Side-chain swaps in a nanobody against a Hexacorallia C-type lectin domain-containing protein

The target sequence, possibly one domain of the protein: MHSYFLFLLDVCGENWTFFNGYCYLTSNTCLSWKQSESACAVLGSGLVSVHNYEENVFIQQQHNGEKSWVGLSDVTSEGRFVWADGSPTNFTNWAPNQPNDYKNQDCVHTLGVNYGYKWNDVQCSSCHNYTCKRGV

The starting binder, a 116-residue nanobody: EVQLQASGGGLVQAGGSLRLSCAASRSLSSLGFAGWYRQAPGKQRELVASIGTKGVAYYPDSVKGRFAISRDNAENTVYLQMNSLKPEDTAVYYCNTNRGIGRMFWGQGTQVTVSS

Computed backbone of the complex, before any changes:
């Protein structure tokens, strides 16, 4: 029965990809973190939150190893990183010596498999590709 | 629809080995990032190995040291060597690859059954 695999991929609709109970949209548009959050909101979704290593690898594979925003930032309270969708911060995958303790607000992007699928923080005005996440 | 073919599954005794392969059709130029996933009945699909275009591999702790992913770009094929198999490794194994941002393709699954 090959239909289960194809059915799971199709449940999210055109341009969205199913993975383990959620739908993801992968954008190749370089936007600031806030612009990316707004772009996902327009699509009825949120800038991606990441809650386990399988999800982390999946979203980074979708970007073919290029850097991309995730929904983690300290924009609400400096030094306190939280997900834009409000979900618990129970998983992180920081690169060595990250996050850096700068006084400016910082936003989080991925580094891909060549850097162990780790995360880095940068100024939120930087531009990166991004991933949106929504329920089925 | 992508022409990925996953093969090499079968029945094996605990402690045994299997080698899975995932070949792209000749109509695909080359594989991008590639991964192997598995799904047991009643469980979510989980990653068991991934490999980047430069050959850097990742493994979750559950299979690290037992599984090895490799790629042969000349044959347009990705392999999963599975050693020291355990009954809990029983699942349908799927491979995937991408050919650019947001262009991920999945292969058909292959059944791996590990008997005690």
């Amino acid at each position: 029965m090959h239909s289960y695999f194809l059915f799971l991929l199709d449940v999210c609709g055109e341009n969205w990809t199913f993975f383990n109970g959620y739908c993801y949209l992968t954008s190749n548009t370089c936007l600031s973190w806030k612009q990316s959050e707004s772009a996902c909101a327009v699509l009825g979704s949120g800038l991606v939150s990441v809650h386990n290593y399988e999800e982390n690898v999946f979203i980074q594979q979708q970007h073919n190893g290029e850097k991309s925003w995730v929904g983690l930032s300290d924009v609400t309270s400096e030094g306190r990183f939280v997900w834009a969708d409000g979900s618990p911060t129970n998983f992180t995958n920081w690169a060595p010596n990250q996050p850096n303790d700068y006084k400016n607000q910082d936003c989080v992007h991925t580094l891909g498999v060549n850097y162990g699928y780790k995360w880095n923080d940068v100024q939120c005005s930087s531009c990166h590709n991004y991933t949106c996440k929504r329920g089925v | 629809e992508v022409q990925l073919q996953a093969s090499g599954g079968g029945l094996v005794q605990a402690g045994g080995s299997l080698r899975l392969s995932c070949a792209a059709s000749r109509s695909l130029s080359s594989l991008g990032f590639a991964g192997w996933y598995r799904q047991a009945p009643g469980k979510q699909r989980e990653l068991v190995a991934s490999i980047g275009t430069k050959g850097v591999a990742y493994y979750p702790d559950s299979v690290k040291g037992r599984f090895a992913i490799s790629r042969d770009n000349a044959e347009n094929t990705v392999y999963l060597q599975m050693n020291s198999l355990k009954p809990e490794d029983t699942a349908v194994y799927y491979c995937n690859t991408n050919r650019g941002i947001g262009r991920m393709f999945w292969g058909q699954g292959t059944q791996v059954t590990v008997s005690s």

All structures and binding changes here are computational predictions, not observations. Numbering runs sequentially along each chain, without an antibody scheme.

At the start, the binder's Phe33 (CDR1), Tyr37 (framework), Asn98 and Met104 (both CDR3) gather around Gln61 on a target helix. CDR2 meets the target loop carrying Asn114 and Tyr117, while the framework reaches target Phe19 and Asn20.

Problem: Identify the impact of K54E with Y58F on predicted binding strength.

Solution: It decreases sharply. In CDR2, Lys54 grazes target Asn114, and Tyr58 rests against target Tyr53, Val57 and Tyr117. The variant reverses a charge, removes a hydroxyl and cannot be placed reliably, but neither swap can be blamed alone.

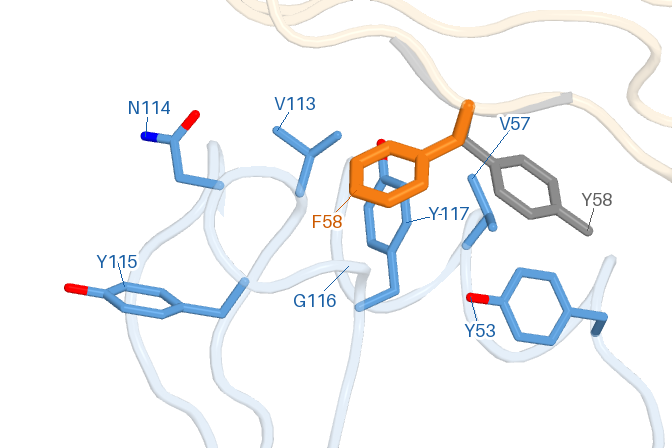
Y58F on the earlier pose near target Tyr53, Val57 and Tyr117, with the old side chain gray, the new orange and target residues blue. Throughout, dashed lines are the polar contacts of just the one model drawn; the description keeps to bonds found in a majority of the models.

Problem: How does predicted binding shift, if at all, with K54Y?

Solution: It shifts far downward, leaving no dependable pose. Lys54's faint contact with target Asn114 does not explain this, though both variants here remove a positive charge, which may matter.

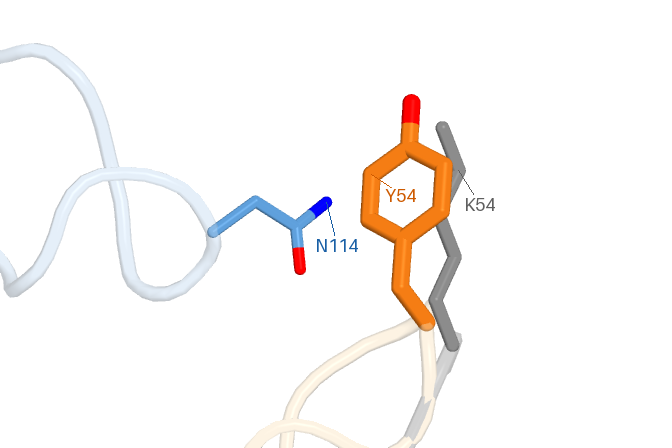
K54Y on the earlier pose, beside target Asn114.

Problem: In which direction do G32Y and S50D push modelled binding?

Solution: Steeply downward. Gly32 in CDR1 brushes target Asn64, and Ser50 in CDR2 hydrogen-bonds to target Tyr117. The new contacts are uncertain; either tyrosine's bulk or a partly buried aspartate could be responsible.

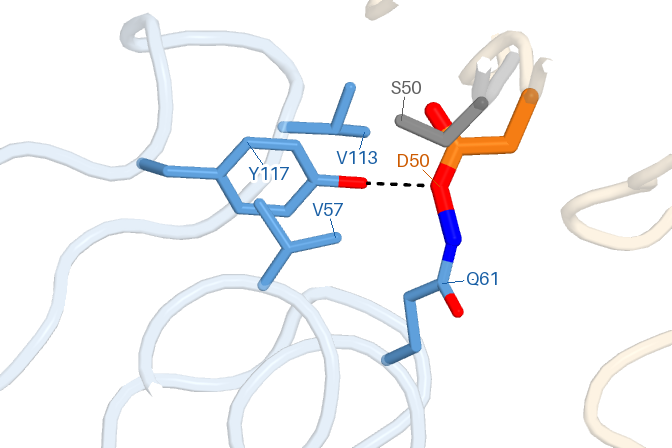
S50D near target Gln61 and Tyr117.

Problem: Indicate whether V56L raises, lowers or preserves predicted binding.

Solution: It lowers it greatly. Val56 in CDR2 leans on target Asn114, whereas the variant finds no clear placement. Leucine may reach too far to fit beside this loop.

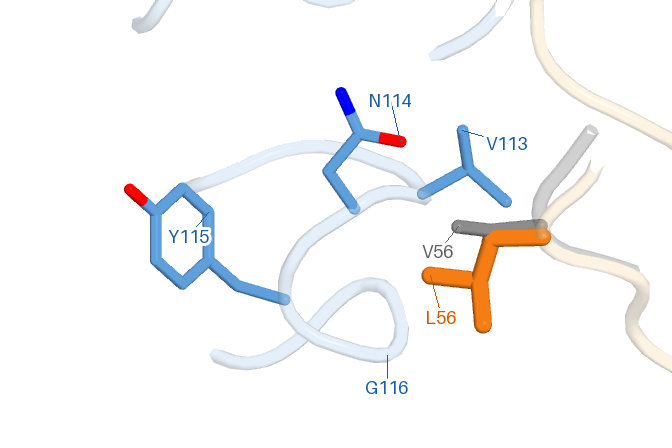
V56L on the earlier pose, beside target Val113 and Asn114.

Problem: Is S50N predicted to harm binding?

Solution: Yes, severely. Ser50's hydrogen bond to target Tyr117 gives way to an uncertain pose. Asparagine also forms hydrogen bonds, so serine's small size probably matters, consistent with the aspartate variant.

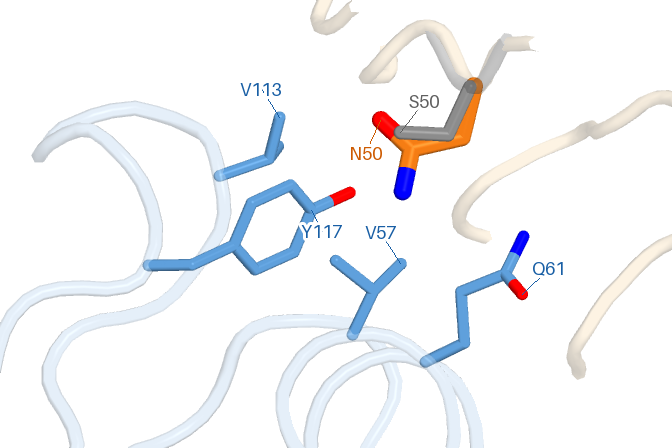
S50N on the earlier pose, near target Gln61 and Tyr117.

Problem: Does N98W outperform the running best at predicted binding?

Solution: No, it underperforms. Asn98 hydrogen-bonds to the backbone of target Gln61 and touches target Asn64. Tryptophan yields no trustworthy pose, perhaps because its large ring cannot stand in for a compact amide.

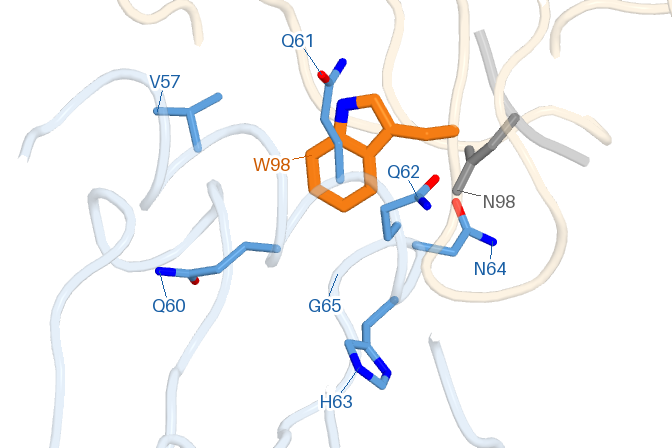
N98W on the earlier pose, near target Gln61 and Asn64.

Problem: Identify the impact of F33L on computed binding strength.

Solution: It decreases sharply, and the variant has no settled placement. Phe33 lies against target Gln61, and in this arrangement of the binder, the smaller leucine may not replace that support.

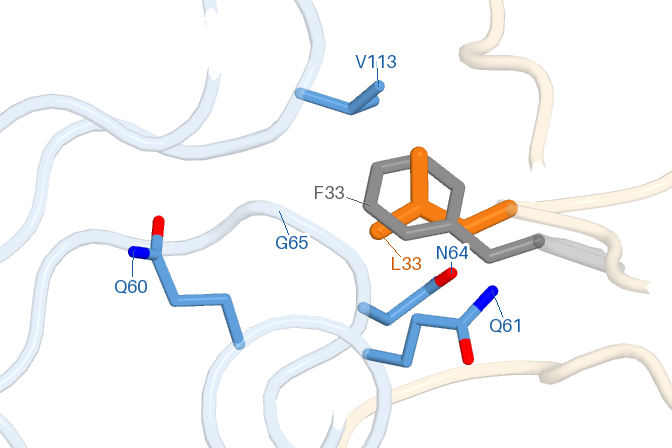
F33L near target Gln60, Gln61 and Asn64.

Problem: How does predicted binding shift, if at all, with G52N and V56T?

Solution: It shifts upward, and this variant replaces the start as the running best. In CDR2, Gly52 only skims target Val113; Asn52 sits against target Val113 and Asn64 and hydrogen-bonds to the latter's backbone. Thr56, shaped like valine but polar, contacts target Val113 instead of Asn114.

The binder also moves. Phe33 gains target Gln60, Tyr117 and a backbone hydrogen bond to target Gln61, while Tyr37 leaves target Phe19 and Gln61, and Gln44 leaves target Asn20. The new amide plausibly anchors this pose, but neither swap is tested alone.

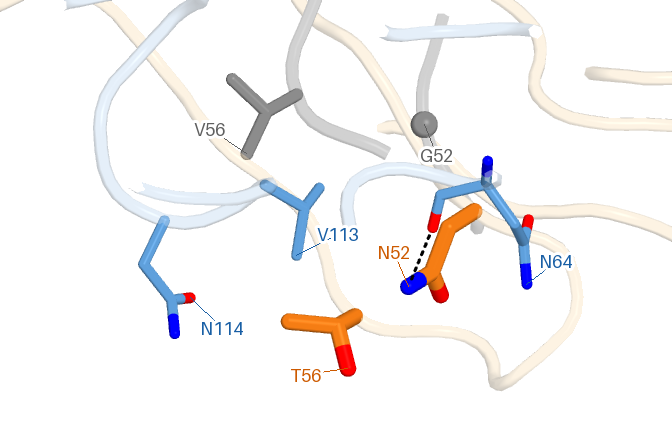
G52N and V56T with target Asn64, Val113 and Asn114.

Problem: In which direction do N52G and T53S push predicted binding?

Solution: Far downward, with no reliable pose. Binder Asn52 and Thr53 both touch and hydrogen-bond to target Asn64. Removing the amide, the threonine methyl or both probably loosens that hold.

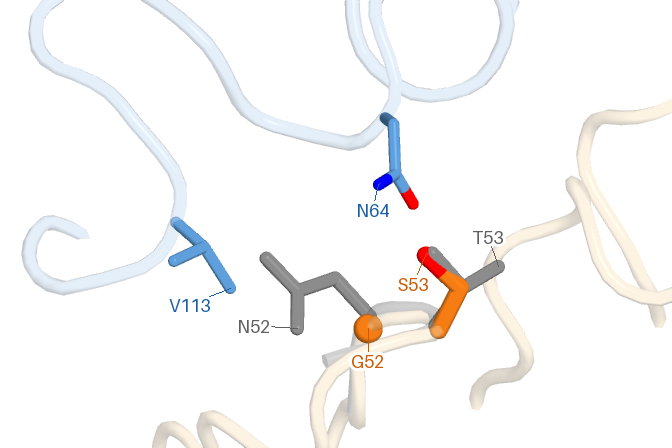
N52G and T53S on the earlier pose, with target Asn64 and Val113.

Problem: Indicate whether G32N raises, lowers or preserves modelled binding.

Solution: It lowers it greatly. Gly32 now has no consistent target contact and the variant's placement is unclear, so contacts offer no explanation. CDR1 may need glycine's flexibility or smallness, which would also fit the G32Y variant.

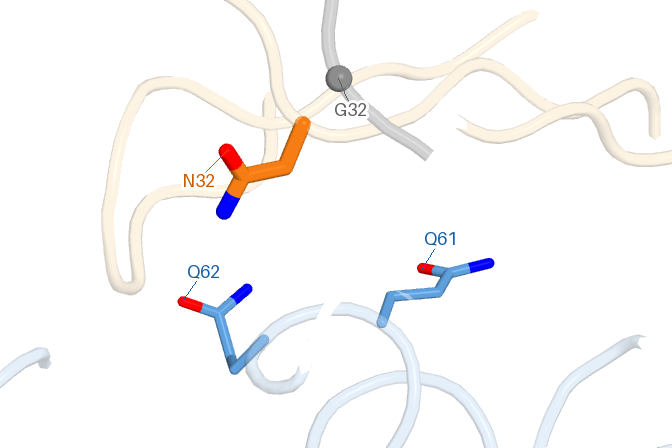
G32N near target Gln61 and Gln62.

Problem: Is A57M expected to harm binding?

Solution: No, it is predicted to help, and joins the running best. Both alanine and methionine at this CDR2 position merely graze target Asn114. Meanwhile, Phe33 loses target Gln60 and Met104 loses target Gln61, so the contacts leave the gain unexplained.

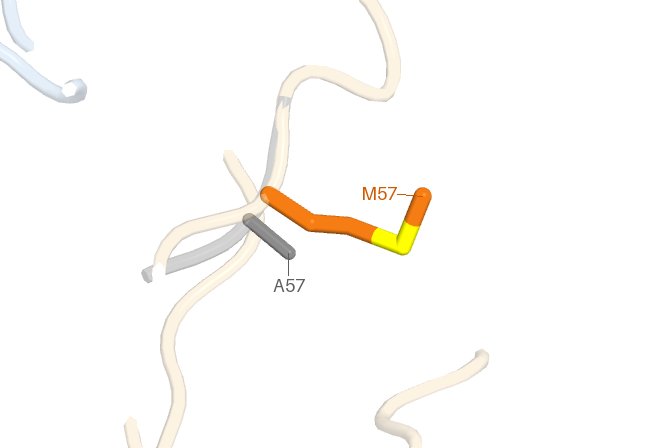
A57M, with no target residue close enough to draw.

Problem: Does the variant with N52Y and G102S outperform the running best at predicted binding?

Solution: No, it underperforms badly and lacks a credible pose. Tyrosine may not fit Asn52's place beside target Asn64 and Val113. Alternatively, serine may disturb CDR3 where Gly102 makes a backbone hydrogen bond to target Gln62.

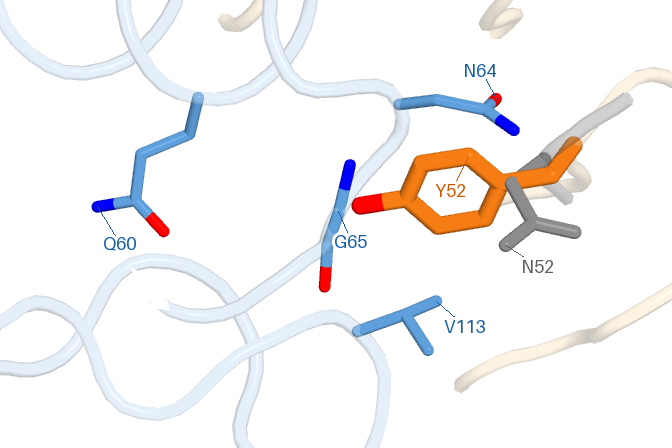
N52Y on the earlier pose, near target Asn64 and Val113.

Problem: Identify the impact of F33Q with Y58T on predicted binding strength.

Solution: It decreases sharply, and the binder sits differently. Phe33 covers target Gln61, Asn64, Gly65 and Val113, whereas Gln33 hydrogen-bonds to target Asn28 and the backbone of target Gln62. Tyr58 lies along target Asn114, Tyr115 and Gly116, whereas Thr58 scarcely reaches target Val113. The new polar contacts apparently cannot repay the lost packing.

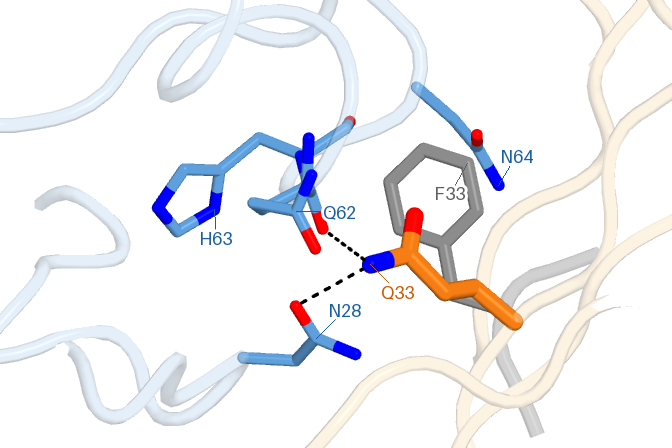
F33Q with the old binder laid onto the new pose, near target Asn28 and Gln62.

Problem: How does computed binding shift, if at all, with F33H and A34V?

Solution: It shifts far downward. His33 keeps Phe33's backbone hydrogen bond and adds others to target Tyr117 and the backbones of target Gln61 and Gly65, but no longer rests on target Val113. Val34, like alanine, just brushes target Gln61. Elsewhere, Tyr37 loses target Tyr117 and Tyr58 loses target Asn114. Burying a polar ring may cost more than its bonds return, or valine may strain CDR1.

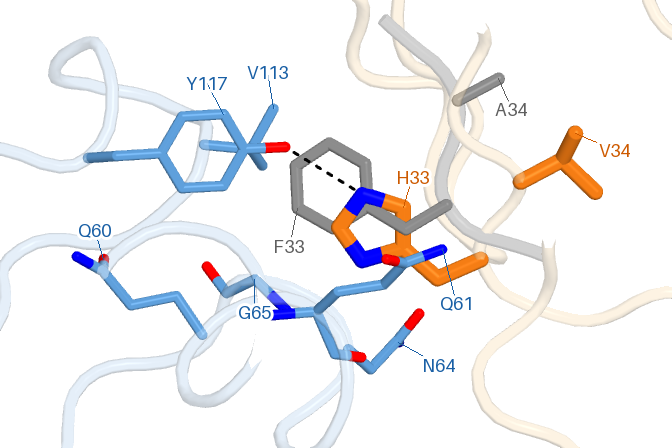
F33H and A34V with target Gln61, Gly65 and Tyr117.

Problem: In which direction do G35L and G102I push predicted binding?

Solution: Steeply downward, and the variant cannot be positioned with any certainty. Gly35 in CDR1 lightly touches target Gln61, and Gly102 in CDR3 hydrogen-bonds through its backbone to target Gln62. Either site may lack room for a bulky side chain. Both variants that replace Gly102 fare poorly, but each carries a second swap.

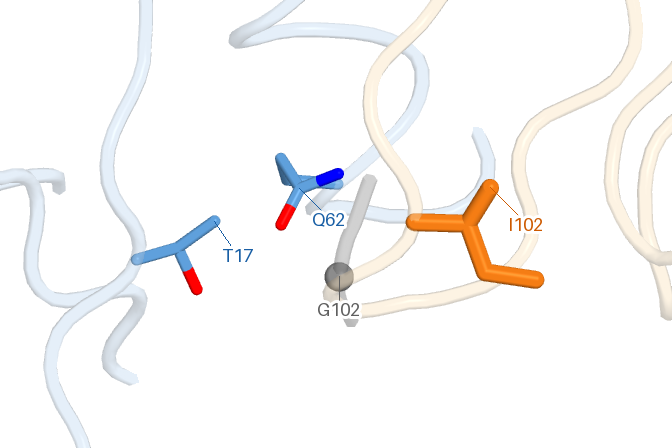
G102I on the earlier pose, near target Thr17 and Gln62.

Problem: Indicate whether F33L, made in the present running best, raises, lowers or preserves predicted binding.

Solution: It raises it, and the swap is carried forward. Leu33 keeps the backbone hydrogen bond and the packing against target Gln61, Gly65 and Val113, trading target Asn64 for Gln60 and Tyr117. Tyr58 gains target Val113, and Met104 regains target Gln61. Binder Tyr37 and Tyr58 lose the same contacts as in the histidine variant, so those losses alone are unlikely to explain that variant's decline.

The same swap fares badly in the starting design. Only G52N, V56T and A57M have been added since, and the shifted pose plausibly offers a site suited to a branched, nonpolar side chain.

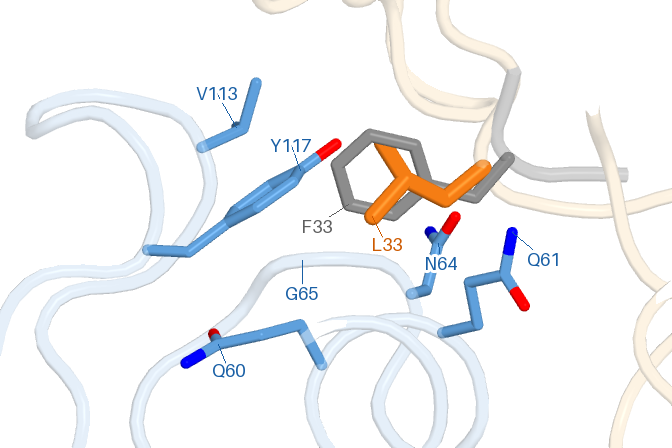
F33L with target Gln60, Gln61, Gly65, Val113 and Tyr117.

Problem: Are Y58L and N96I together predicted to harm binding?

Solution: Yes, severely. Tyr58 spreads over target Val113, Tyr115 and Gly116, while Asn96 in CDR3 only skims target Val57 and Gln61. The variant has no dependable pose. Leucine may not cover the loop as a flat ring does, or isoleucine may unsettle the base of CDR3.

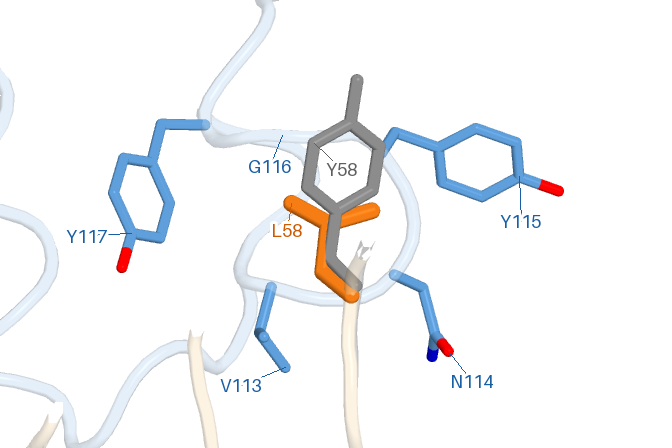
Y58L on the earlier pose, beside target Val113, Tyr115 and Gly116.

The best design overall carries F33L, G52N, V56T and A57M. It is predicted to bind far better than the start, and its interface is modelled with confidence.

Its sequence: EVQLQASGGGLVQAGGSLRLSCAASRSLSSLGLAGWYRQAPGKQRELVASINTKGTMYYPDSVKGRFAISRDNAENTVYLQMNSLKPEDTAVYYCNTNRGIGRMFWGQGTQVTVSS

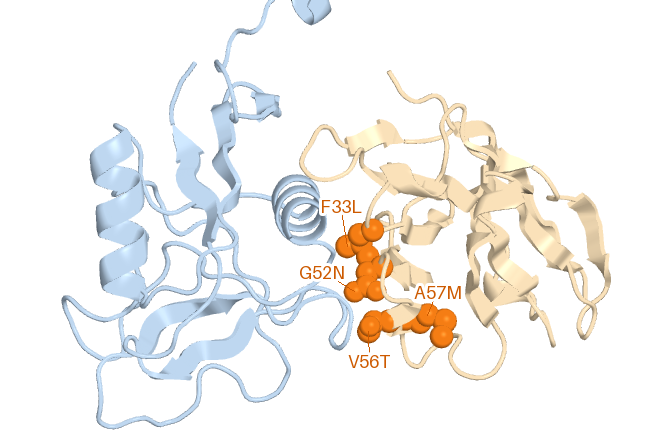
The whole final complex, with the target pale blue, the binder pale orange and the side chains that differ from the start as orange spheres.

The predictions favor a binder that holds both the target stretch from Gln60 to Glu66 and the target loop from Val113 to Tyr117. Binder position 33 bridges the two and does best with a nonpolar side chain, with leucine beating phenylalanine only after the CDR2 swaps. In CDR2, the favored set is a small Ser50 bonding to target Tyr117, compact polar Asn52 and Thr53 on target Asn64, a positive Lys54 in a salt bridge with target Glu66, a short Thr56 on target Val113, and an aromatic Tyr58 along the loop. Binder Met57 helps for reasons the contacts do not show. In CDR3, Asn98's amide and Gly102's backbone hydrogen-bond to target Gln61 and Gln62 respectively, while Met104 covers the nonpolar target residues Phe19, Val57 and Phe58.

The predictions disfavor larger side chains at binder positions 32, 50, 56 and 98, and the loss of Lys54. Less certainly, since these swaps come only in pairs, they disfavor polar residues at 33, bulk at 35, 52 or 102, and replacing Tyr58. Extra hydrogen bonds alone do not ensure a predicted gain, and a swap that fails in one pose can be worth retrying once the binder moves.